Client: The nanobody covers a patch made of helices and a nearby strand on a MarR family protein from Roseobacteraceae. Both chains are numbered sequentially from their first residue.
Target sequence: MANQTSTGISTTRAQKAVLVQLESQGNRITTLALRLGISKQATSKLVQDLEGKKLVTRVPDPDDSRASLIQFTDAGKAVVETTVLYFEGLELKLGAQIGREDLNLVKAKLKQVANIMDPHGF
Starting nanobody: DVQLVESGGGLVQPGGSLRLSCAASGDISRIEMMGWYRQAPGKQRELVATIQVGGGTYYADSVKGRFTISRDNAKNTVYLQMNSLRPEDTAVYYCNAYYHESPDPIILYWGQGTLVTVSS

In silico complex, binder last:
Amino acid sequence: MANQTSTGISTTRAQKAVLVQLESQGNRITTLALRLGISKQATSKLVQDLEGKKLVTRVPDPDDSRASLIQFTDAGKAVVETTVLYFEGLELKLGAQIGREDLNLVKAKLKQVANIMDPHGF
Amino acid sequence: DVQLVESGGGLVQPGGSLRLSCAASGDISRIEMMGWYRQAPGKQRELVATIQVGGGTYYADSVKGRFTISRDNAKNTVYLQMNSLRPEDTAVYYCNAYYHESPDPIILYWGQGTLVTVSS
């Protein structure tokens, strides 16, 4: 008898931000912290949480074996790929309904509003 | 929670066809997209095809033109029609469901997998 139950993997906004910044070759925590504009300590906590969810893993840095790179697992890669496809599909649907030019204007205005609310810019 | 049950795998000759099914149950009202991944022995899990609630589809280049994803909303079931099968399509095929919980969590559910073997 086979187990038919599935297990969901959830991520917070902060955890998703780490996954979005992560490159295919992997990145050091210091690089991720710089890109995110938060402390190394805060970044390390997010990475630890993502490791606990089996979305990322640590490997030795091939350029310096004393350092570690944070890389996607297969599950983490799937989360990012699926998320990108979802938002690409949503954007096509919106563009078809309101027009691509109007959608681009809305995106530009939302970016302006976001910069005003958080001038450090993410 | 969401449960995903795959079926339809089996042994088939090169050039043959199979139809995989993935039935979704549980808290399914917030599923935004479903799809298929596959994993051959010793290889990474790779994306095969997706279908969004609104009908938008995506196919990996390796299967485009041979595989078709479709959805039966009444049965909450997604199908993968696999035609012109090749030995390199041999893999465990996993259904997944993308669940978007605004404003924060994105949840990705996985099925248990169904084995497809293509050999002469």
């Amino acid at each position: 008898m086979a187990n038919q139950t599935s297990t969901g993997i959830s991520t917070t906004r902060a955890q998703k931000a780490v996954l979005v910044q992560l490159e295919s070759q992997g990145n050091r925590i210091t690089t991720l912290a710089l890109r995110l504009g938060i402390s190394k300590q805060a970044t390390s906590k997010l990475v630890q949480d993502l490791e606990g969810k089996k979305l990322v893993t640590r490997v030795p840095d091939p350029d310096d074996s004393r350092a570690s790179l944070i890389q996607f697992t297969d599950a983490g890669k799937a989360v990012v790929e699926t998320t990108v496809l979802y938002f690409e599909g949503l954007e096509l649907k919106l563009g078809a309904q309101i027009g691509r030019e109007d959608l681009n204007l809305v995106k530009a205005k939302l970016k302006q509003v976001a910069n005003i609310m958080d001038p450090h810019g993410f | 929670d969401v449960q995903l049950v795959e079926s339809g795998g089996g042994l088939v000759q090169p050039g043959g066809s199979l139809r995989l099914s993935c039935a979704a149950s549980g808290d399914i009202s917030r599923i935004e997209m479903m799809g298929w991944y596959r994993q051959a022995p010793g290889k990474q899990r790779e994306l095969v095809a997706t279908i969004q609630v609104g009908g938008g589809t995506y196919y990996a280049d390796s299967v485009k033109g041979r595989f078709t994803i479709s959805r039966d909303n009444a049965k909450n079931t997604v199908y993968l029609q696999m035609n012109s099968l090749r030995p390199e399509d041999t893999a465990v095929y996993y259904c997944n469901a993308y669940y978007h919980e605004s404003p924060d969590p994105i949840i990705l559910y996985w099925g248990q997998g169904t084995l497809v073997t293509v050999s002469s």
Which residues meet there, and how firm is the evidence?

Consultant: Every structure and every binding outcome here is a prediction computed from modelled complexes, not a measurement. In the starting model, the target's helices offer a mostly nonpolar stretch, with Ala78, Val79, Leu85 and Tyr86 alongside the more polar Thr82 and Thr83. The binder's Met33, Tyr58, Tyr98 and Leu108 lie against parts of it. Next to this, the target's Thr7, Gly8 and Ser10 meet the binder's Ile107 and Tyr109. Two charged target residues, Arg13 and Lys16, sit at the edge, where the binder's Asp104 forms a salt bridge with Arg13. The starting nanobody is the first template, and a variant replaces it only if it is predicted to bind better.

Client: Does Asp104Glu + Tyr109Lys weaken or strengthen binding to the target?

Consultant: It weakens it, by prediction. In the template, Asp104 pairs with target Arg13 and Tyr109 lies against Thr7 and Gly8. The model gives no reliable placement for either new side chain. Glu104 keeps the negative charge, while Lys109 gives up an aromatic ring, which may matter, but the two replacements come together and can't be separated. The template stays.

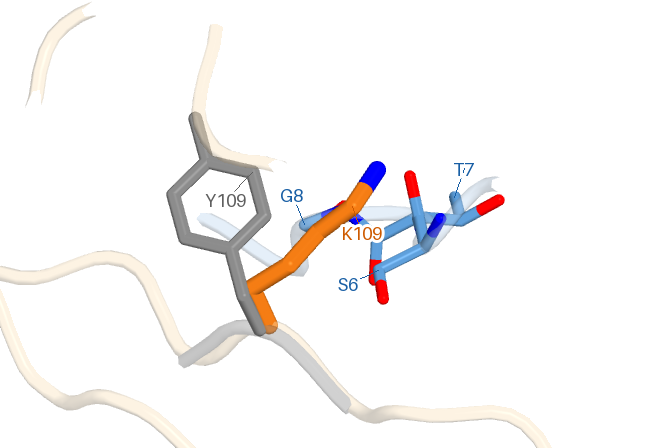
Tyr109Lys near target Ser6, Thr7 and Gly8 (blue), with the old side chain in gray and the new one in orange, laid onto the earlier design's pose. Dashes in these pictures mark polar contacts in a single prediction; the text counts only contacts that most of the models share.

Client: What does Asp104Ser + Leu108Glu do to binding?

Consultant: It is predicted to weaken binding. Asp104 holds its salt bridge to target Arg13, and Leu108 sits against Ala78, Val79 and Thr82. Ser104 has no charge to offer Arg13, and Glu108 brings a charge to a largely nonpolar spot. Either could plausibly hurt, though the pair doesn't show which does, and the new contacts aren't reliably modelled. The template is unchanged.

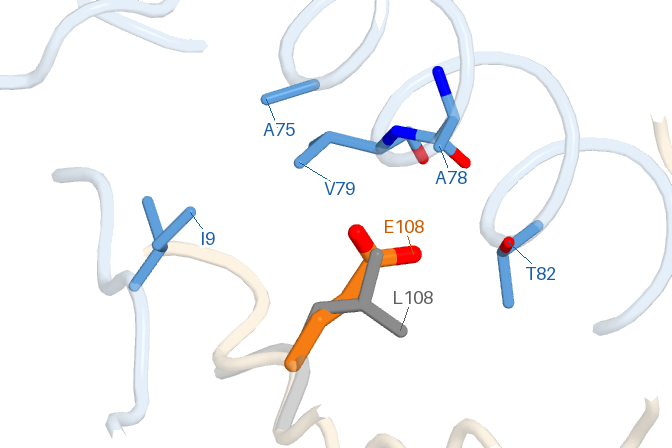
Leu108Glu near target Ile9, Ala75, Ala78, Val79 and Thr82, laid onto the earlier design's pose.

Client: In terms of binding, is the Pro105Lys variant an improvement or a regression over the template?

Consultant: An improvement, the predictions say, so Lys105 is carried forward. Pro105 only grazes target Ser10, Thr11 and Lys16, and Lys105 makes no lasting contact at all. Elsewhere, the binder's Leu47 now meets Leu85 and His100 meets Tyr86, while Ile106 loses Lys16. These shifts don't clearly explain the gain.

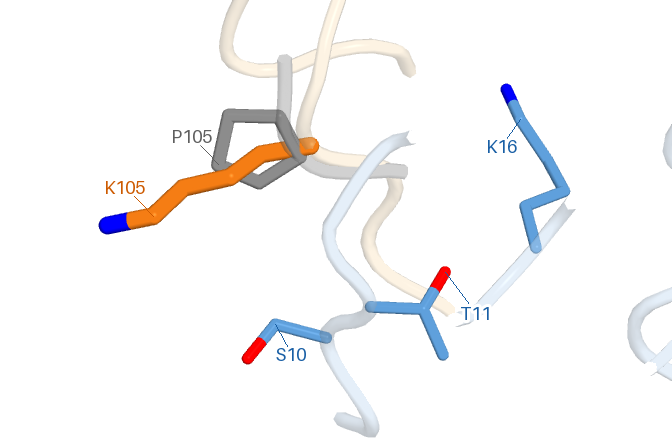
Pro105Lys near target Ser10, Thr11 and Lys16.

Client: Might the Asp104Ala + Tyr109Pro variant be expected to bind the target more poorly?

Consultant: Yes, much more poorly. In the current template, Asp104 has only light contact with target Thr11, Thr12 and Arg13, and Tyr109 has no steady partner. Ala104 removes the negative charge near Arg13, a plausible cost, but Pro109 arrives with it, so the blame can't be assigned. Neither new residue is placed with confidence. The template stays.

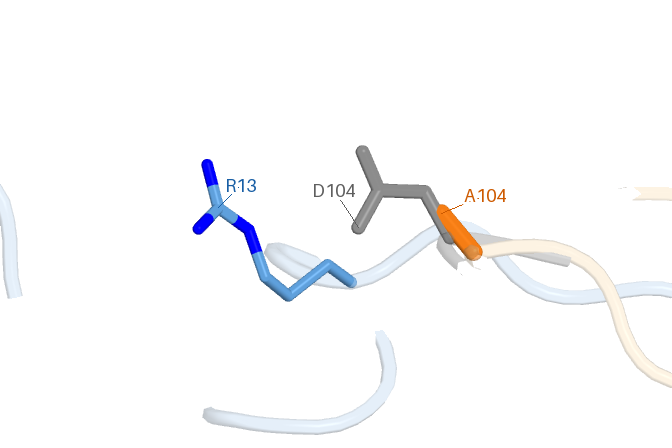
Asp104Ala near target Arg13, laid onto the earlier design's pose.

Client: Following Tyr58Val, how does the binder compare with the template in its binding to the target?

Consultant: It is predicted to bind worse. Tyr58 lies against target Leu85 in the template, whereas Val58 has no dependable modelled contact. Valine is smaller and lacks the ring, so it probably covers less of Leu85. Tyr58 is kept.

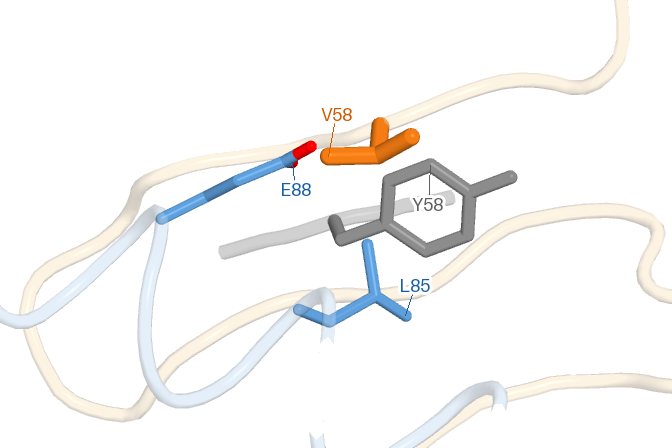
Tyr58Val near target Leu85 and Glu88.

Client: Does Tyr98Trp make this binder a weaker binder of the target?

Consultant: Yes, far weaker in the predictions. Tyr98 touches target Thr82, Thr83 and Tyr86 and hydrogen-bonds to Thr83. Trp98 is still aromatic but larger, and the model can't place it reliably. The extra bulk may be what this spot can't accommodate. Tyr98 remains in the template.

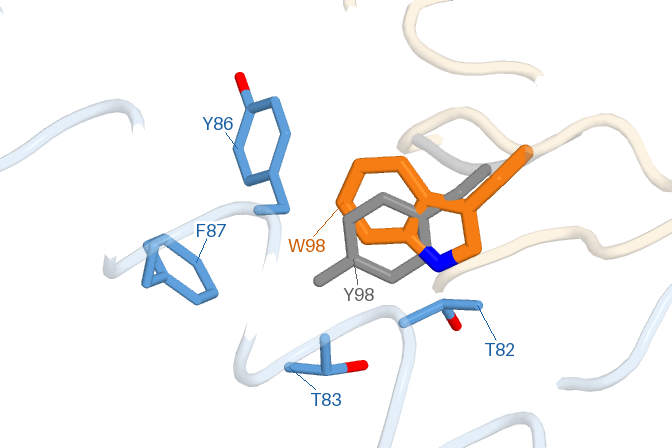
Tyr98Trp near target Thr82, Thr83, Tyr86 and Phe87.

Client: Does Asp104Trp weaken or strengthen binding to the target?

Consultant: It weakens binding by a wide margin, according to the model. Asp104 makes only light contact with target Thr11, Thr12 and Arg13, yet it puts a negative charge near a positive one. Trp104 swaps that charge for a large, neutral side chain, which likely suits the place poorly. Its own contacts are not confidently modelled. Asp104 stays.

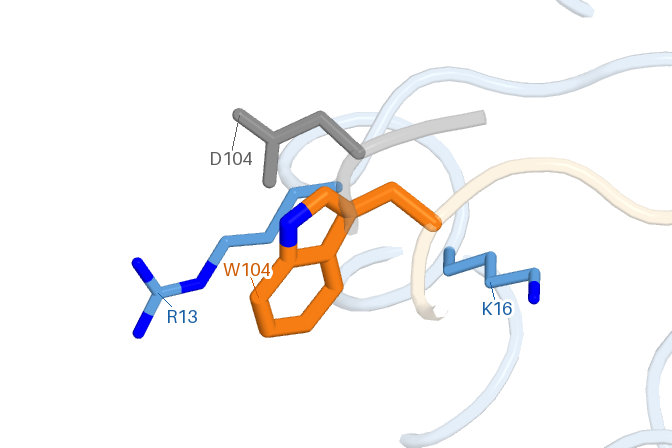
Asp104Trp near target Arg13 and Lys16.

Client: What does Tyr109Ile do to binding?

Consultant: It is predicted to strengthen binding, and Ile109 joins Lys105 in the template. Tyr109 has no steady target contact in this template, while Ile109 rests against target Ser6. That new contact may contribute to the gain.

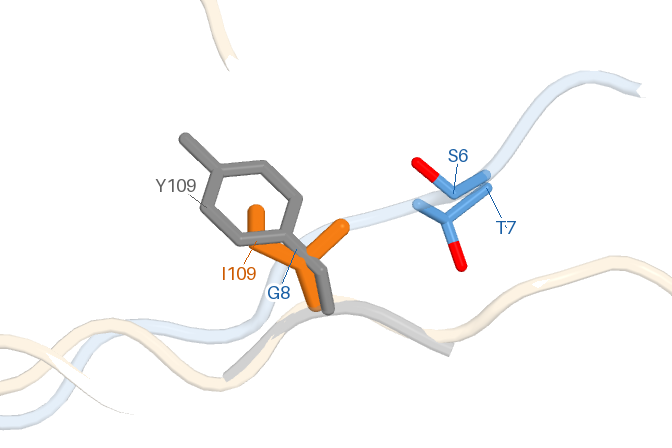
Tyr109Ile near target Ser6, Thr7 and Gly8.

Client: In terms of binding, is the His100Val variant an improvement or a regression over the template?

Consultant: Neither; it is predicted to perform about on par. His100 lies against target Tyr86, and Val100 only skims it. Glu32 also loses a hydrogen bond to Tyr86. In return, Met33 reaches Leu85, the backbone of Pro103 hydrogen-bonds to Lys16, and Asp104 and Thr11 pair backbone to backbone. Losses and gains may roughly cancel. The template keeps His100.

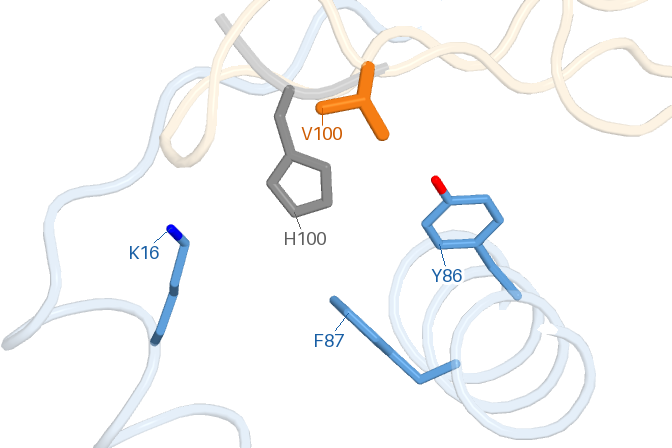
His100Val near target Lys16, Tyr86 and Phe87.

Client: Might the Tyr98Ile variant be expected to bind the target more poorly?

Consultant: Yes, poorer binding is expected. Tyr98 spans target Thr82, Thr83 and Tyr86, but Ile98 holds on to Thr82 alone. Tyr37 also loses its hydrogen bond to Glu81, and Gln52 loses contacts with Leu85 and Tyr86. New contacts from Asp104 to Thr11 and from Gln112 to Asn3 evidently don't compensate. Isoleucine is greasy but has no ring, which may be why it covers less here. Tyr98 stays.

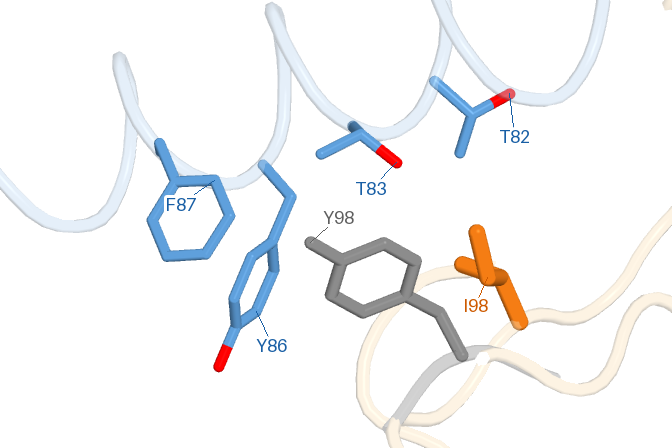
Tyr98Ile near target Thr82, Thr83, Tyr86 and Phe87.

Client: Following Ile106Leu, how does the binder compare with the template in its binding to the target?

Consultant: It is predicted to bind worse. Ile106 lightly brushes target Ile9, Val79 and Thr83, while Leu106 settles against Ile9. A firmer contact with a weaker predicted outcome is a puzzle the contacts don't resolve. Ile106 stays in the template.

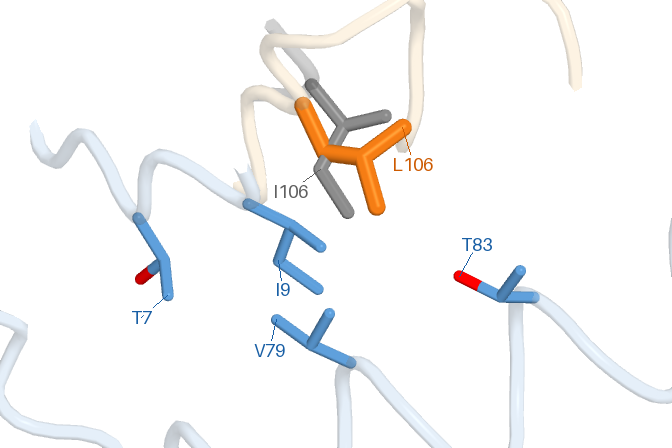
Ile106Leu near target Thr7, Ile9, Val79 and Thr83, with the old binder laid onto the new pose.

Client: Does Tyr98His + Leu108Pro make this binder a weaker binder of the target?

Consultant: Yes, much weaker by prediction. Tyr98 covers target Thr82, Thr83 and Tyr86, and Leu108 covers Ala78, Val79 and Thr82. His98 is smaller and more polar than tyrosine, and Pro108 is smaller than leucine, so both may cover less. Neither is reliably placed, and the pair doesn't reveal which replacement costs more. The template is unchanged.

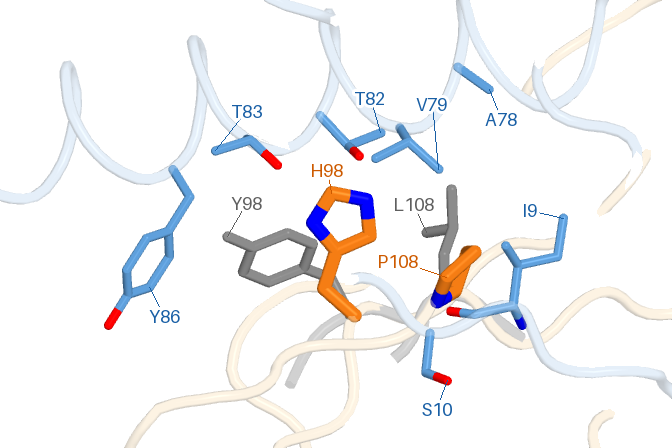
Tyr98His + Leu108Pro near target Ile9, Ser10, Ala78, Val79, Thr82, Thr83 and Tyr86, laid onto the earlier design's pose.

Client: Does Ile106Ser weaken or strengthen binding to the target?

Consultant: It strengthens binding greatly in the predictions, so Ser106 enters the template with Lys105 and Ile109. Ile106 has only glancing contact with target Ile9, Val79 and Thr83. Ser106 hydrogen-bonds to Thr11 and Lys16 and also pairs with Thr11 backbone to backbone. A small polar side chain probably suits these polar neighbours better. Elsewhere, Met33 gains Leu85 and both Gln44 and Arg45 gain contacts with Asp74, while Gln52 loses Tyr86 and Tyr98 loses Thr83.

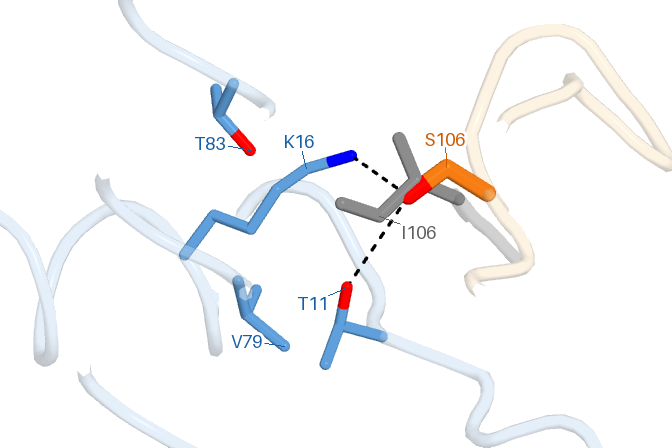
Ile106Ser near target Thr11, Lys16, Val79 and Thr83.

Client: What does Lys105Thr do to binding?

Consultant: Nothing notable; predicted binding holds steady. Lys105 rests against target Ser10, and Thr105 makes only light contact with Ser10, Thr11 and Thr12. A hydrogen bond from the backbone of Val53 to Lys93 also disappears. The position seems not to depend on lysine's length or charge. The template keeps Lys105.

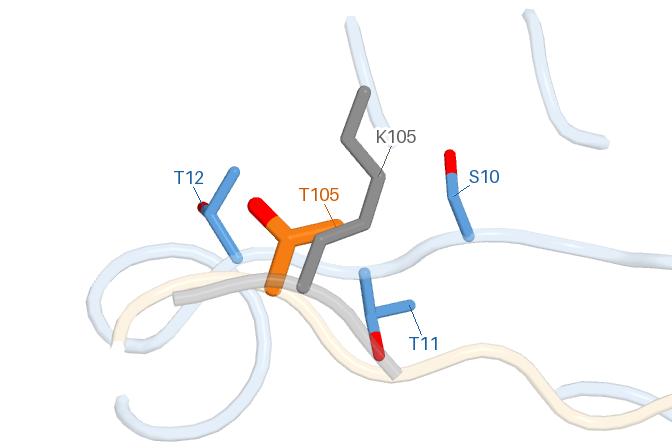
Lys105Thr near target Ser10, Thr11 and Thr12.

Client: In terms of binding, is the Leu108Phe variant an improvement or a regression over the template?

Consultant: A regression, by prediction. Leu108 and Phe108 show the same contacts: target Ala78, Val79 and Thr82, plus backbone pairing with Ile9. Tyr37 even gains hydrogen bonds to Ala78's backbone and to Thr82. The contacts therefore don't explain the loss, though phenylalanine's greater size may fit less well. Leu108 stays.

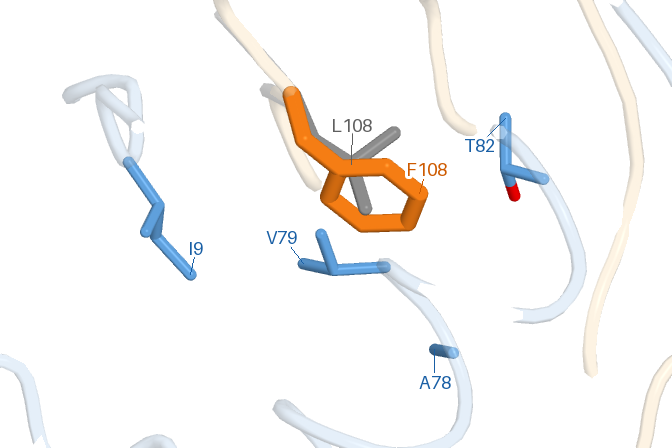
Leu108Phe near target Ile9, Ala78, Val79 and Thr82.

Client: Might the His100Val + Ile109Tyr variant be expected to bind the target more poorly?

Consultant: No; it should bind better, and both replacements are carried forward. Val100 lies against target Tyr86, as His100 does. Tyr109 reaches Thr7 and Gly8, where Ile109 meets only Gly8, and this broader contact may help. Tyr98 regains Thr83 and Tyr37 gains Thr82, while Glu32, Val53 and Lys105 each lose a contact. The pair doesn't show how much each replacement adds.

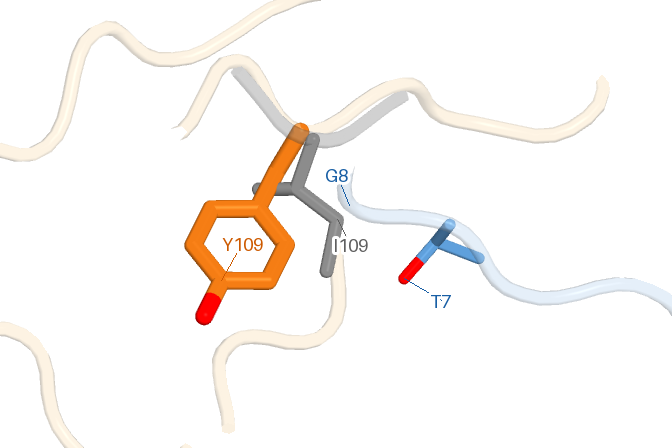
Ile109Tyr, from the His100Val + Ile109Tyr variant, near target Thr7 and Gly8.

Client: Following Glu32Arg, how does the binder compare with the template in its binding to the target?

Consultant: It is predicted to bind comparably. Glu32 and Arg32 both lie against target Tyr86, so this contact survives a reversal of charge. The sign of the charge seems to matter little here. The template keeps Glu32.

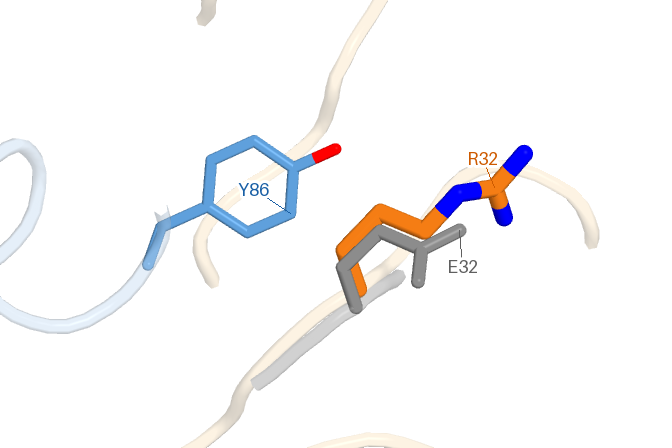
Glu32Arg near target Tyr86.

Client: Does Tyr98Phe make this binder a weaker binder of the target?

Consultant: No, predicted binding is about unchanged. Phe98 keeps Tyr98's contacts with target Thr82, Thr83 and Tyr86 but loses the hydrogen bond to Thr83. The ring therefore seems to matter more than the hydroxyl. Tyr98 stays in the template.

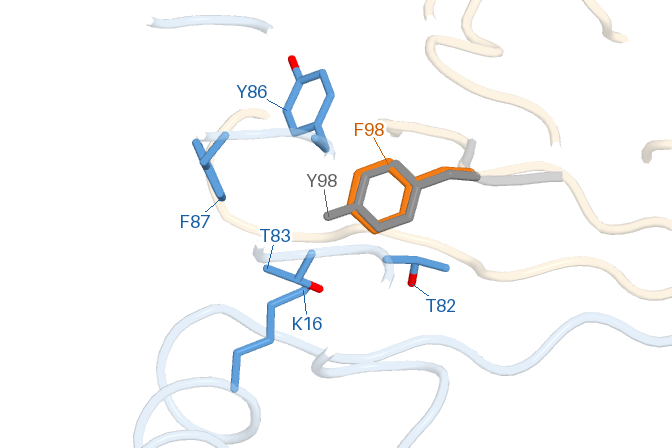
Tyr98Phe near target Lys16, Thr82, Thr83, Tyr86 and Phe87.

Client: Which design comes out best overall, and what separates it from the start?

Consultant: The best is the variant that brought in Val100 and Tyr109. Against the starting nanobody it carries His100Val + Pro105Lys + Ile106Ser; position 109 is tyrosine again after a spell as isoleucine. Its predicted binding is far better than the start's, and its interface is modelled with confidence.
Best design: DVQLVESGGGLVQPGGSLRLSCAASGDISRIEMMGWYRQAPGKQRELVATIQVGGGTYYADSVKGRFTISRDNAKNTVYLQMNSLRPEDTAVYYCNAYYVESPDKSILYWGQGTLVTVSS

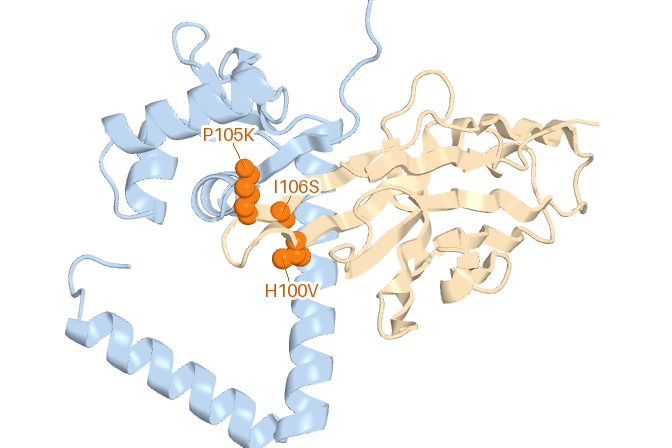
The whole final complex, with the target in pale blue, the binder in pale orange, and the side chains that differ from the start as orange spheres.

Client: What does this target want from a binder?

Consultant: Against target Thr82, Thr83 and Tyr86, the predictions favor a tyrosine-sized aromatic at position 98: tyrosine and phenylalanine perform alike, while tryptophan and isoleucine lose ground. At 108, facing Ala78, Val79 and Thr82, they favor leucine over phenylalanine; glutamate and proline appear only in losing pairs, so their own cost is uncertain. Tyr58 is favored over valine beside Leu85.

Near Thr11 and Lys16, a small polar serine at 106 is favored over isoleucine or leucine. Asp104, which has its salt bridge with Arg13 in the best model, is worth keeping: tryptophan there is much worse alone, and glutamate, serine and alanine all sit in losing pairs, where their share is unclear.

Other positions are more forgiving. Position 109 accepts tyrosine or isoleucine, depending on the template, while lysine and proline are tested only in losing pairs. Lysine beats proline at 105, yet threonine matches lysine. Histidine and valine are about equal at 100 when swapped alone, as are glutamate and arginine at 32.

The main things to avoid, then, are oversized or ringless side chains at 98, a shrunken one at 58, greasy ones at 106, and loss of the acid at 104. Met33, Tyr37, Ile107 and Trp110 also touch the target in the best model, but no variant tests them, so their importance remains open.